The site on this DUF3224 domain-containing protein posed a problem of mixed chemistry. Its strands and loops presented nonpolar side chains among hydroxyls, amides and charges, so a binder had to cover the greasy surface without stranding polar groups away from water.

The target sequence was: MHAHATGSFSISMTPATAPQRAGRTSLGRVLLDKVYVGDLVATAKGEMLNAVTDTQGAAGYVAMEAITGVLQGREGSFVAQHAGTMAEGRQALSIVIVPHSGTGQLTGISGTLAIRIENGQHFYDIDYSLPE

The starting design, a 73-residue minibinder, was: ESEEEKEERIERELEEFLRHYKVIMKMIPEMPFGPFAKKKSKPEREFLNSFLDLLKRTDRKRYRILKKMLRRR

The predicted pose of the binder on its target:
């Protein structure tokens, strides 16, 4: 089956290390805690690796987050992986569900996540599939 | 390098760390939302406390220097 879920989230970040200089770039590691509300009612824990360059507004990150809760009435967990960049006022972000990461009623879940920003608020969109 | 020059170098390093995290916080800004938004403190204060705690556990010299820098502001 295929479905779409939407809602909003909050996020808290905790540095795991002090950043380390690599040439024109500073590399960091951050722990993530998220709360999802709406069609997905869940908490998430994850880790982020990030790079901030000496050029203003230029940065990148990758992350893994383990999401646990209820997705449109189905209880379970899954892992989402992020890859994002920011440069020249533009952002690019890819978030995909890690294959075979689903548990419980979410076993076999696959799909993608997107982030929308509307009026300073962060919203998520999940397009996902489950085996019958 | 004198002890004073060493401390000034560490202070510059710590300023770079703070700028790094300020950029990262802008990529994933904290958003208060309804009954789940319990935090009223500025994200910078929460970040600074987390970073101080990290340094307190891992680098007591830099922790003390950062605390001194923050008191001067």
């Amino acid at each position: 089956m295929h479905a779409h879920a939407t809602g909003s989230f909050s996020i808290s970040m905790t540095p795991a290390t002090a950043p380390q200089r690599a040439g024109r770039t500073s590399l960091g590691r951050v722990l993530l805690d998220k709360v999802y509300v709406g069609d997905l009612v869940a908490t998430a824990k994850g880790e982020m690796l990030n790079a901030v360059t000496d050029t203003q507004g230029a940065a990148g990150y990758v992350a893994m987050e383990a999401i646990t809760g209820v997705l449109q009435g189905r209880e379970g967990s899954f892992v989402a992986q992020h890859a994002g960049t920011m440069a020249e006022g533009r952002q690019a972000l890819s978030i995909v569900i890690v294959p075979h990461s689903g548990t419980g009623q979410l076993t076999g879940i696959s799909g993608t996540l997107a982030i929308r920003i509307e009026n300073g608020q962060h919203f998520y969109d999940i397009d996902y599939s489950l085996p019958e | 390098e004198s002890e004073e020059e060493k401390e000034e170098r560490i202070e510059r390093e710590l300023e770079e760390f703070l700028r790094h995290y300020k950029v990262i916080m802008k990529m994933i800004p904290e958003m208060p939302f309804g009954p789940f938004a319990k935090k009223k403190s500025k994200p910078e204060r929460e970040f600074l406390n987390s970073f101080l705690d990290l340094l307190k556990r891992t680098d007591r010299k830099r922790y003390r220097i950062l605390k001194k820098m923050l008191r001067r502001r």

All structures and effects on binding described here were calculated, not measured. The binder's first helix ran from target P19 and R21, across V52 and M48, toward H122, while its second helix covered the target stretch from T14 to A18. Each step mutated the incumbent, the best design so far, and was judged against it. Numbered positions always refer to the binder.

The first step changed I to Q at position 24, where the isoleucine lay against target M48, N50 and V52. The mutation was predicted to be damaging. No reliable pose emerged, but an amide would plausibly pay a desolvation cost between methionine and valine side chains.

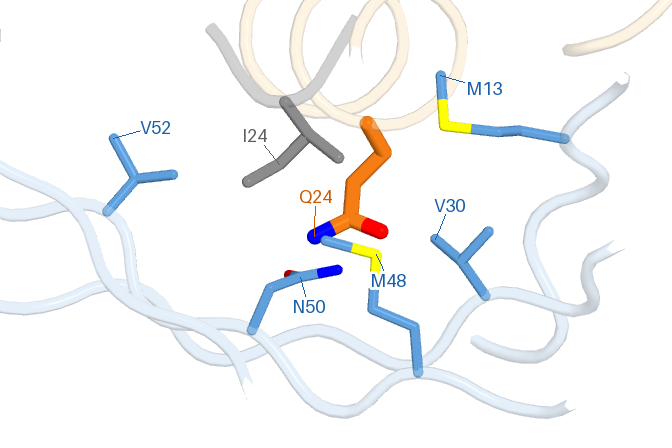
I (gray) to Q (orange) at position 24, with the variant overlaid on the earlier pose and target M48, N50 and V52 in blue. Dashes in these pictures mark polar contacts in a single prediction; only those that persist from model to model count as bonds in the text.

Next came H to Y at position 20. This first-helix histidine touched target P19, S26, L27 and V52 and hydrogen-bonded to S26 and N50. The variant ranked lower and could not be placed with confidence. In this design, the larger ring may have been unable to preserve those bonds.

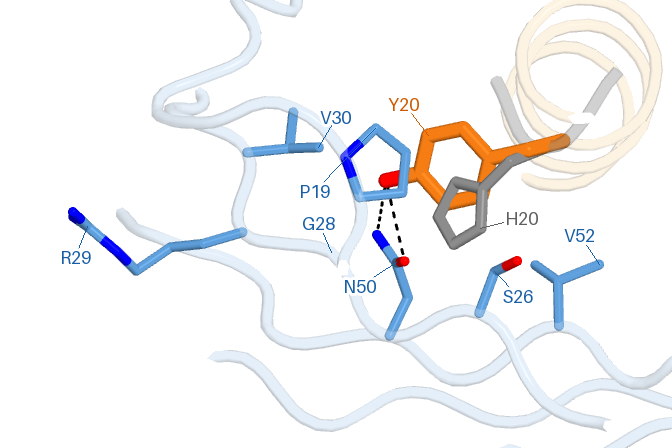
H to Y at position 20, near target P19, S26, N50 and V52.

The third step paired I to V at position 28, which contacted target I11 and M48, with F to A at position 36, a loop site with no lasting target contact. The pair was predicted to be tolerated, and the incumbent stayed. The valine found another nonpolar partner in target M13, perhaps compensating for its smaller size, while the alanine remained off the interface.

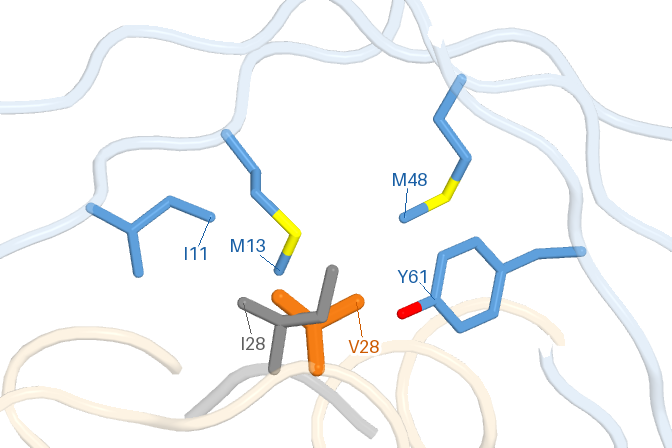
I to V at position 28, among target I11, M13, M48 and Y61.

Three mutations followed together: H to T at position 20, Y to V at position 21 and E to T at position 30. The histidine bonded to target S26 and N50, the tyrosine touched P15 and P19 and bonded to the T17 backbone, and the loop glutamate had no regular partner. The calculation disfavored the set and gave no dependable pose. Removing two neighboring rings may have left too little contact surface.

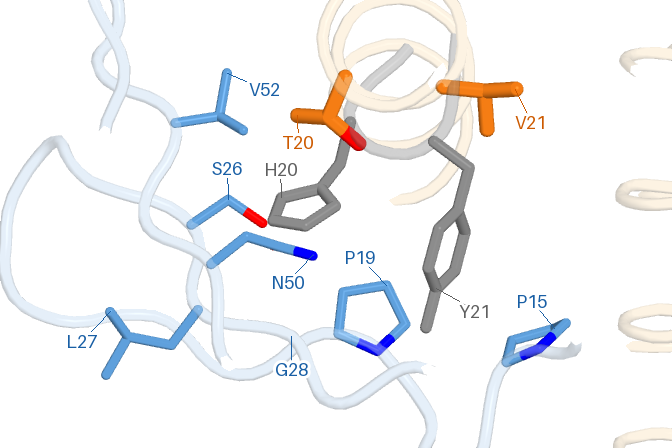
H to T at position 20 and Y to V at position 21, with target P15, P19, S26 and N50.

The fifth step changed F to D at position 17, which rested on target A18 and P19, and P to H at position 29, which rested on target H122. This variant ranked higher and became the incumbent. The aspartate kept P19 and formed a salt bridge with target R21, and the new histidine kept H122. The backbone of binder I28 gained a hydrogen bond to H122, although binder H20 lost its bond to the target S26 backbone. Either mutation could have supplied the benefit.

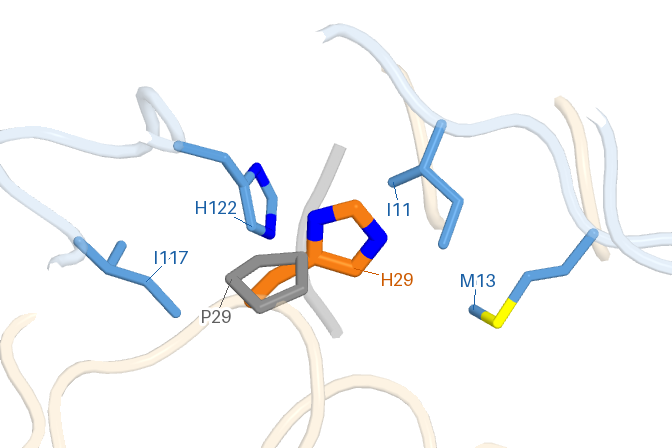
P to H at position 29, near target I11, I117 and H122.

D to E at position 17 was then combined with H to Y at position 20, altering both the bridge to target R21 and the partner of target S26 and N50. The combination was predicted to be severely damaging, and its pose was uncertain. The tyrosine had already been costly alone, and the longer acid may have added to the misfit.

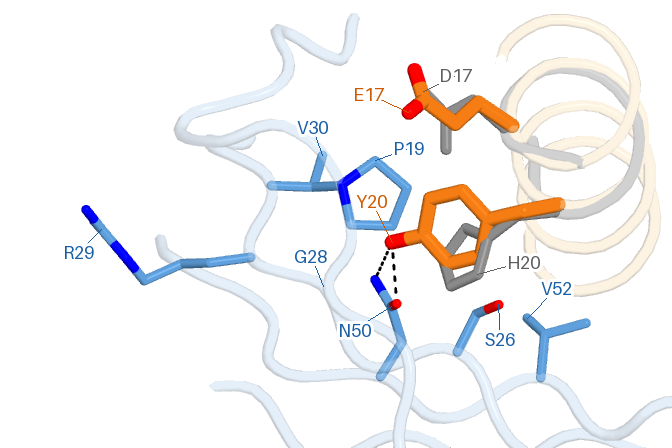
H to Y at position 20 and D to E at position 17, with target P19, S26, N50 and V52.

The seventh step changed M to L at position 27, a first-helix site touching target A59, Y61 and M86. The ranking hardly moved, and methionine was retained. Leucine held Y61 and M86 and traded A59 for Q91, suggesting that either nonpolar shape could serve.

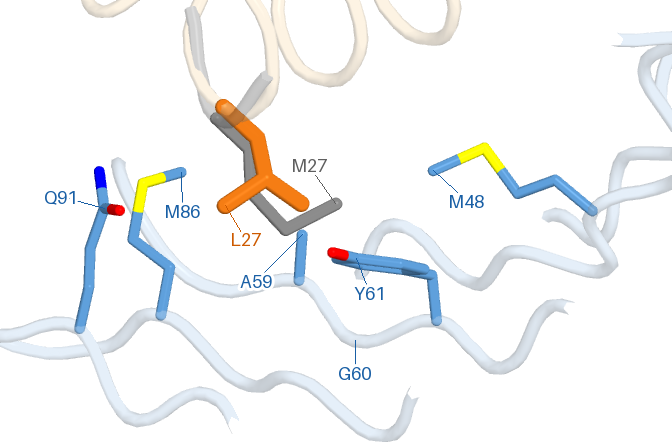
M to L at position 27, among target A59, Y61, M86 and Q91.

H to E at position 20 came next, with M to L at position 31. The histidine still bonded to target S26 and N50, and the loop methionine touched target I117. The calculation strongly disfavored the pair. No trustworthy pose resulted, though partly burying a carboxylate beside target L27 and V52 was one likely penalty.

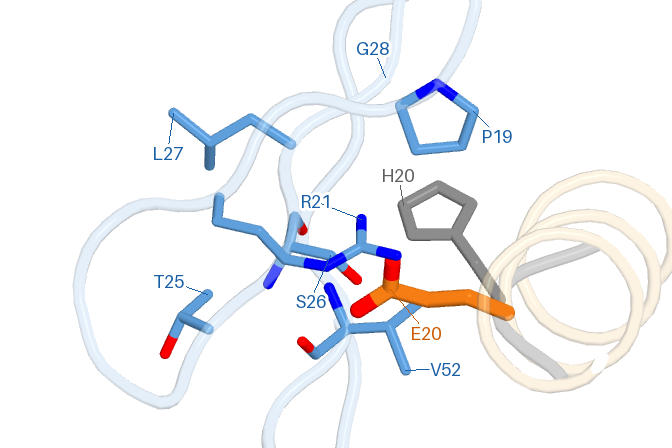
H to E at position 20, overlaid on the earlier pose, with target P19, S26, L27 and V52.

The ninth step changed Y to F at position 21, where the tyrosine lay on target P15 and P19 and bonded to the T17 backbone. The mutation was predicted to be advantageous and was kept. Phenylalanine retained only P19, and binder D17 lost its salt bridge, so the contacts did not explain the gain. Possibly the hydroxyl had cost more to desolvate than its bond returned.

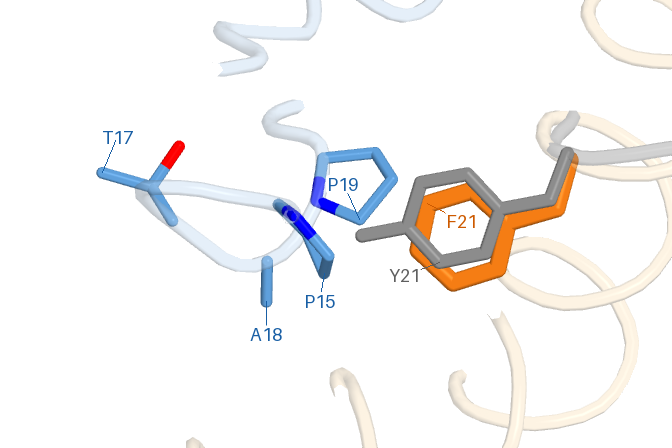
Y to F at position 21, beside target P15, T17 and P19.

M to F at position 25, which touched target M13, was tried with E to G at position 30, which by then touched target I117. The calculation favored the pair, and both were carried forward. The phenylalanine stayed on M13, the glycine only grazed I117, and binder H29 shifted from target H122 to I11. An aromatic ring against methionine may have helped, as might a more flexible loop.

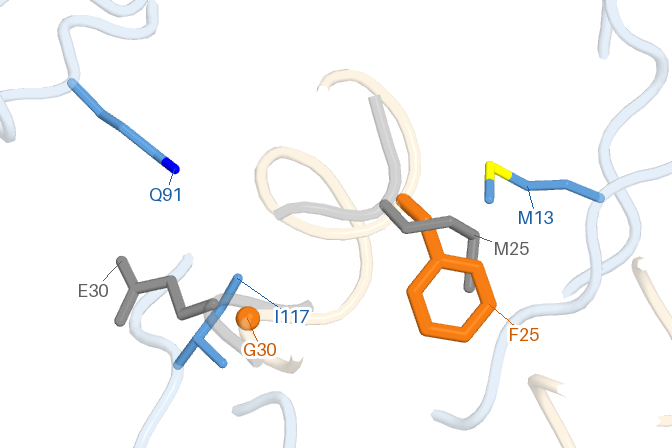
M to F at position 25 and E to G at position 30, with target M13, Q91 and I117.

The eleventh step changed E to L at position 16, F to M at position 47 and L to V at position 54. The glutamate brushed target R21; on the second helix, the phenylalanine covered target M13 and P15, and the leucine P15, A16 and T17. The variant ranked lower. The new leucine leaned on R21 and the methionine kept both partners, but the valine reached only T17. Binder I24, F25 and F51 also lost contacts, suggesting generally looser packing.

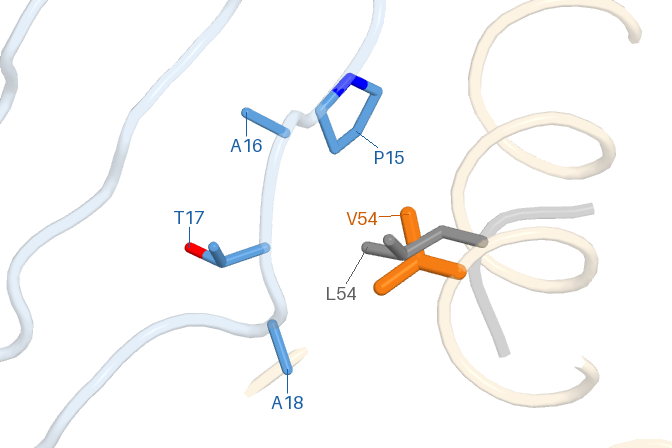
L to V at position 54, along target P15 to A18.

Another step combined F to L at position 21, G to R at position 34 and S to G at position 50. The phenylalanine lay on target P15 and P19, the loop glycine had no persistent partner, and the serine touched target T14. The set ranked higher and became the incumbent. The leucine and new glycine only skimmed the target, and the arginine stayed clear, but binder E46 gained a hydrogen bond to target S12. Smaller side chains may have let the helices settle differently, though no single mutation could be credited.

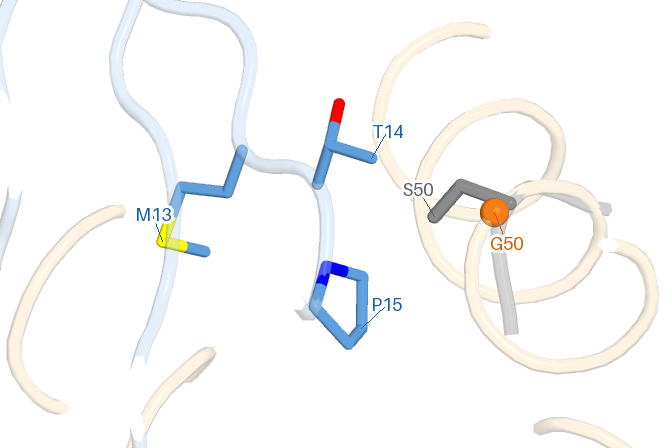
S to G at position 50, opposite target M13, T14 and P15.

The thirteenth step changed H to M at position 20, amid target P19, S26, L27 and V52. It was predicted to be damaging. Methionine touched all the same residues but made no hydrogen bond to S26 or N50, implying that filling the space was only part of the histidine's contribution.

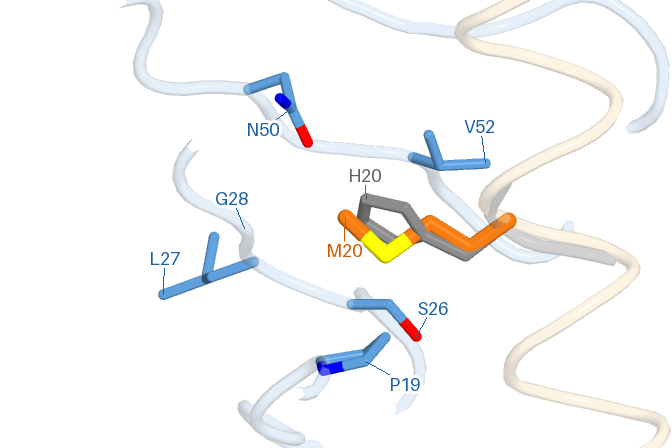
H to M at position 20, with target P19, S26, L27, N50 and V52.

H to R at position 20 was then paired with L to I at position 21, replacing the partner of target S26 and N50 and a light contact with target P19. This variant ranked far lower. The arginine touched S26 and V52 without the hydrogen bonds and came close to target R21, where like charges probably repelled. The isoleucine made no consistent contact.

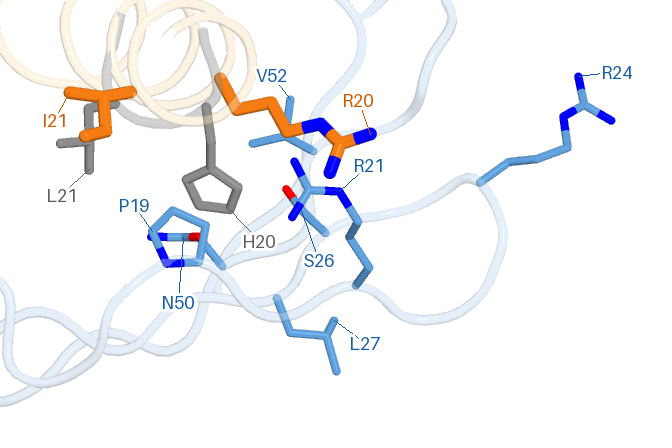
H to R at position 20 and L to I at position 21, near target P19, R21, S26 and V52.

The fifteenth step changed L to R at position 21, which grazed target P19, and G to I at position 50, which grazed target T14 and P15. The calculation heavily disfavored it. The arginine reached P15 and the isoleucine T14, but binder E46 lost its bond and binder F51 left target P15 and A18. The added bulk may have levered the second helix away.

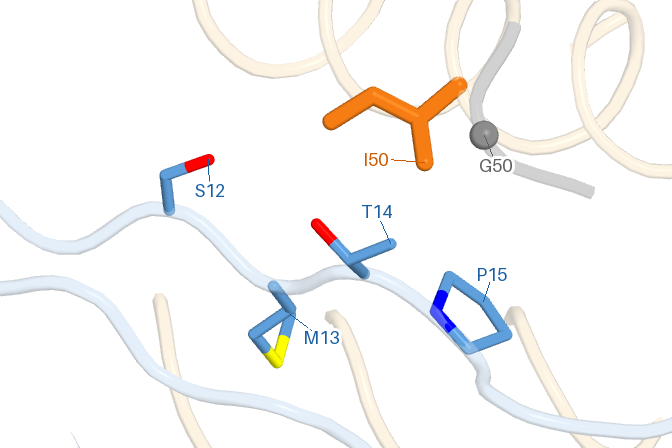
G to I at position 50, facing target S12 to P15.

V to F at position 23, which touched target V52, accompanied F to I at position 51, which covered target P15 and A18. The pair was predicted to be damaging. The new ring added target G57, A59 and M86, whereas the isoleucine scarcely reached P15. Binder I24, I28 and E46 also lost contacts, and these losses apparently outweighed the gains.

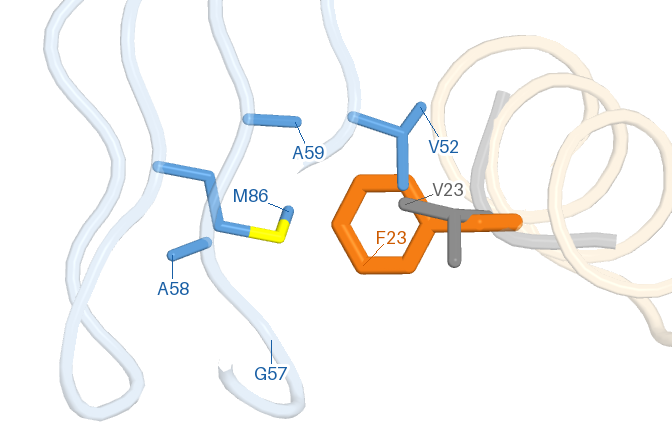
V to F at position 23, among target V52, G57, A59 and M86.

The seventeenth step changed L to M at position 54, which spanned target P15, A16 and T17. It was predicted to be tolerated but was not adopted. Methionine settled on T17 and A18, presumably an even exchange along this stretch.

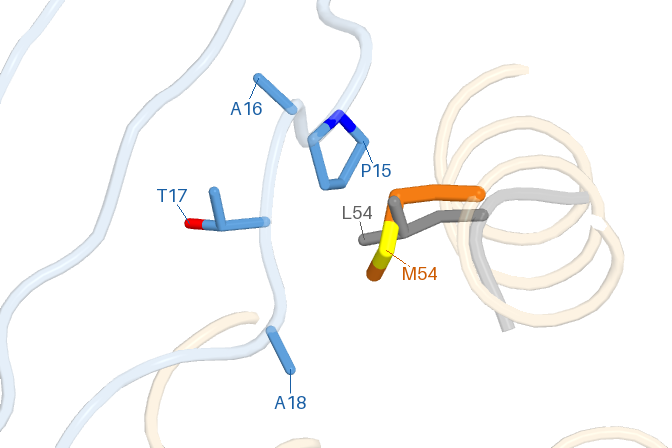
L to M at position 54, beside target P15 to A18.

H to Y at position 20 was next tried with I to V at position 28. The histidine bonded to target S26 and N50, and the isoleucine now touched target I11, M13, M48 and Y61. The variant ranked about level with the incumbent, which stayed. Tyrosine fitted against target P19, S26, G28 and V52 and bonded to N50, while valine gave up Y61. Tyrosine's effect thus seemed to depend on context, with either the valine or the accumulated mutations helping to accommodate it.

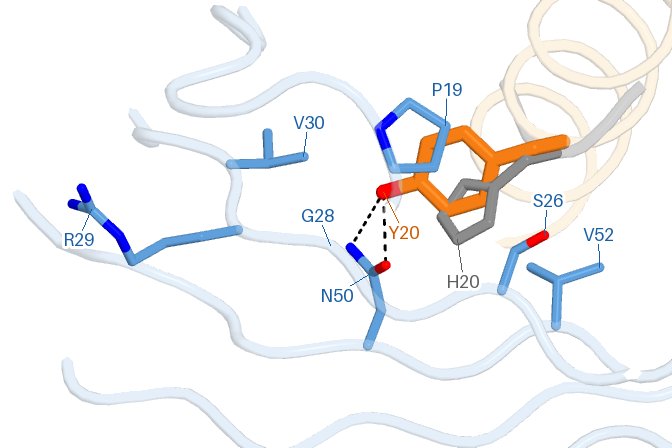
H to Y at position 20, with target P19, S26, G28, N50 and V52.

The nineteenth step joined I to V at position 28, in the same nonpolar cluster, with P to E at position 43, a second-helix site without a stable target contact. The ranking was essentially unchanged, and neither was kept. Valine lost target M48 and Y61 but held I11, M13 and the backbone bond to H122, which may have sufficed. The glutamate found no partner.

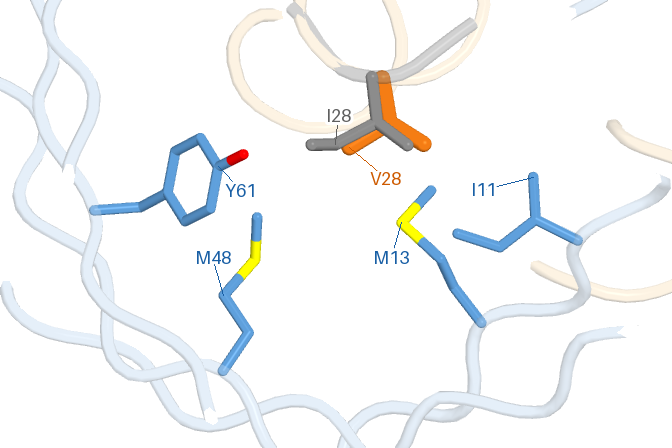
I to V at position 28, with target I11, M13, M48 and Y61.

The best design overall came from the twelfth step. It carried D17, L21, F25, H29, G30, R34 and G50, ranked far higher than the start, and had a confidently predicted interface.

Its sequence was: ESEEEKEERIERELEEDLRHLKVIFKMIHGMPFRPFAKKKSKPEREFLNGFLDLLKRTDRKRYRILKKMLRRR

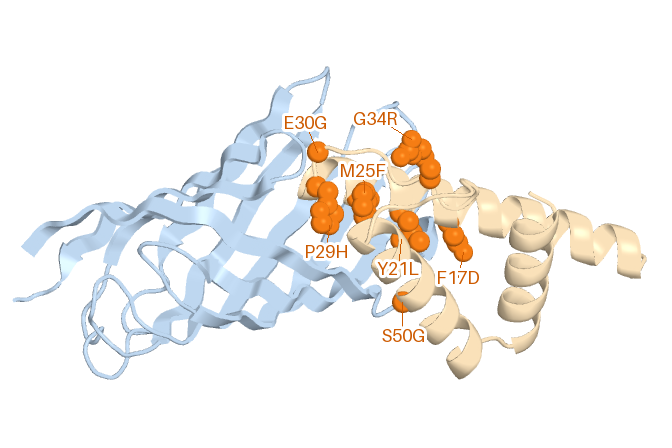
The final complex, with the target pale blue, the binder pale orange and side chains that differ from the start as orange spheres.

The predictions favored a hydrogen-bonding ring set within a largely nonpolar helical face. At position 20 that meant histidine, bonded to target S26 and N50. Tyrosine was tolerated in just one setting, methionine ranked lower, and variants with either charge there ranked far lower. The rest of the face called for isoleucine rather than glutamine at position 24, methionine or leucine at 27, and isoleucine or valine at 28, with its backbone bonded to target H122. Binder D17, F25, H29 and G30 were favored only as members of pairs, and position 21 did better without its hydroxyl.

On the second helix, the calculation favored binder F47 and F51 and a leucine or methionine at position 54, laid along target M13 to A18. Combinations that shrank positions 51 or 54, or enlarged 21 and 50, were the ones to avoid: they added local contacts but were predicted to disturb the fit elsewhere.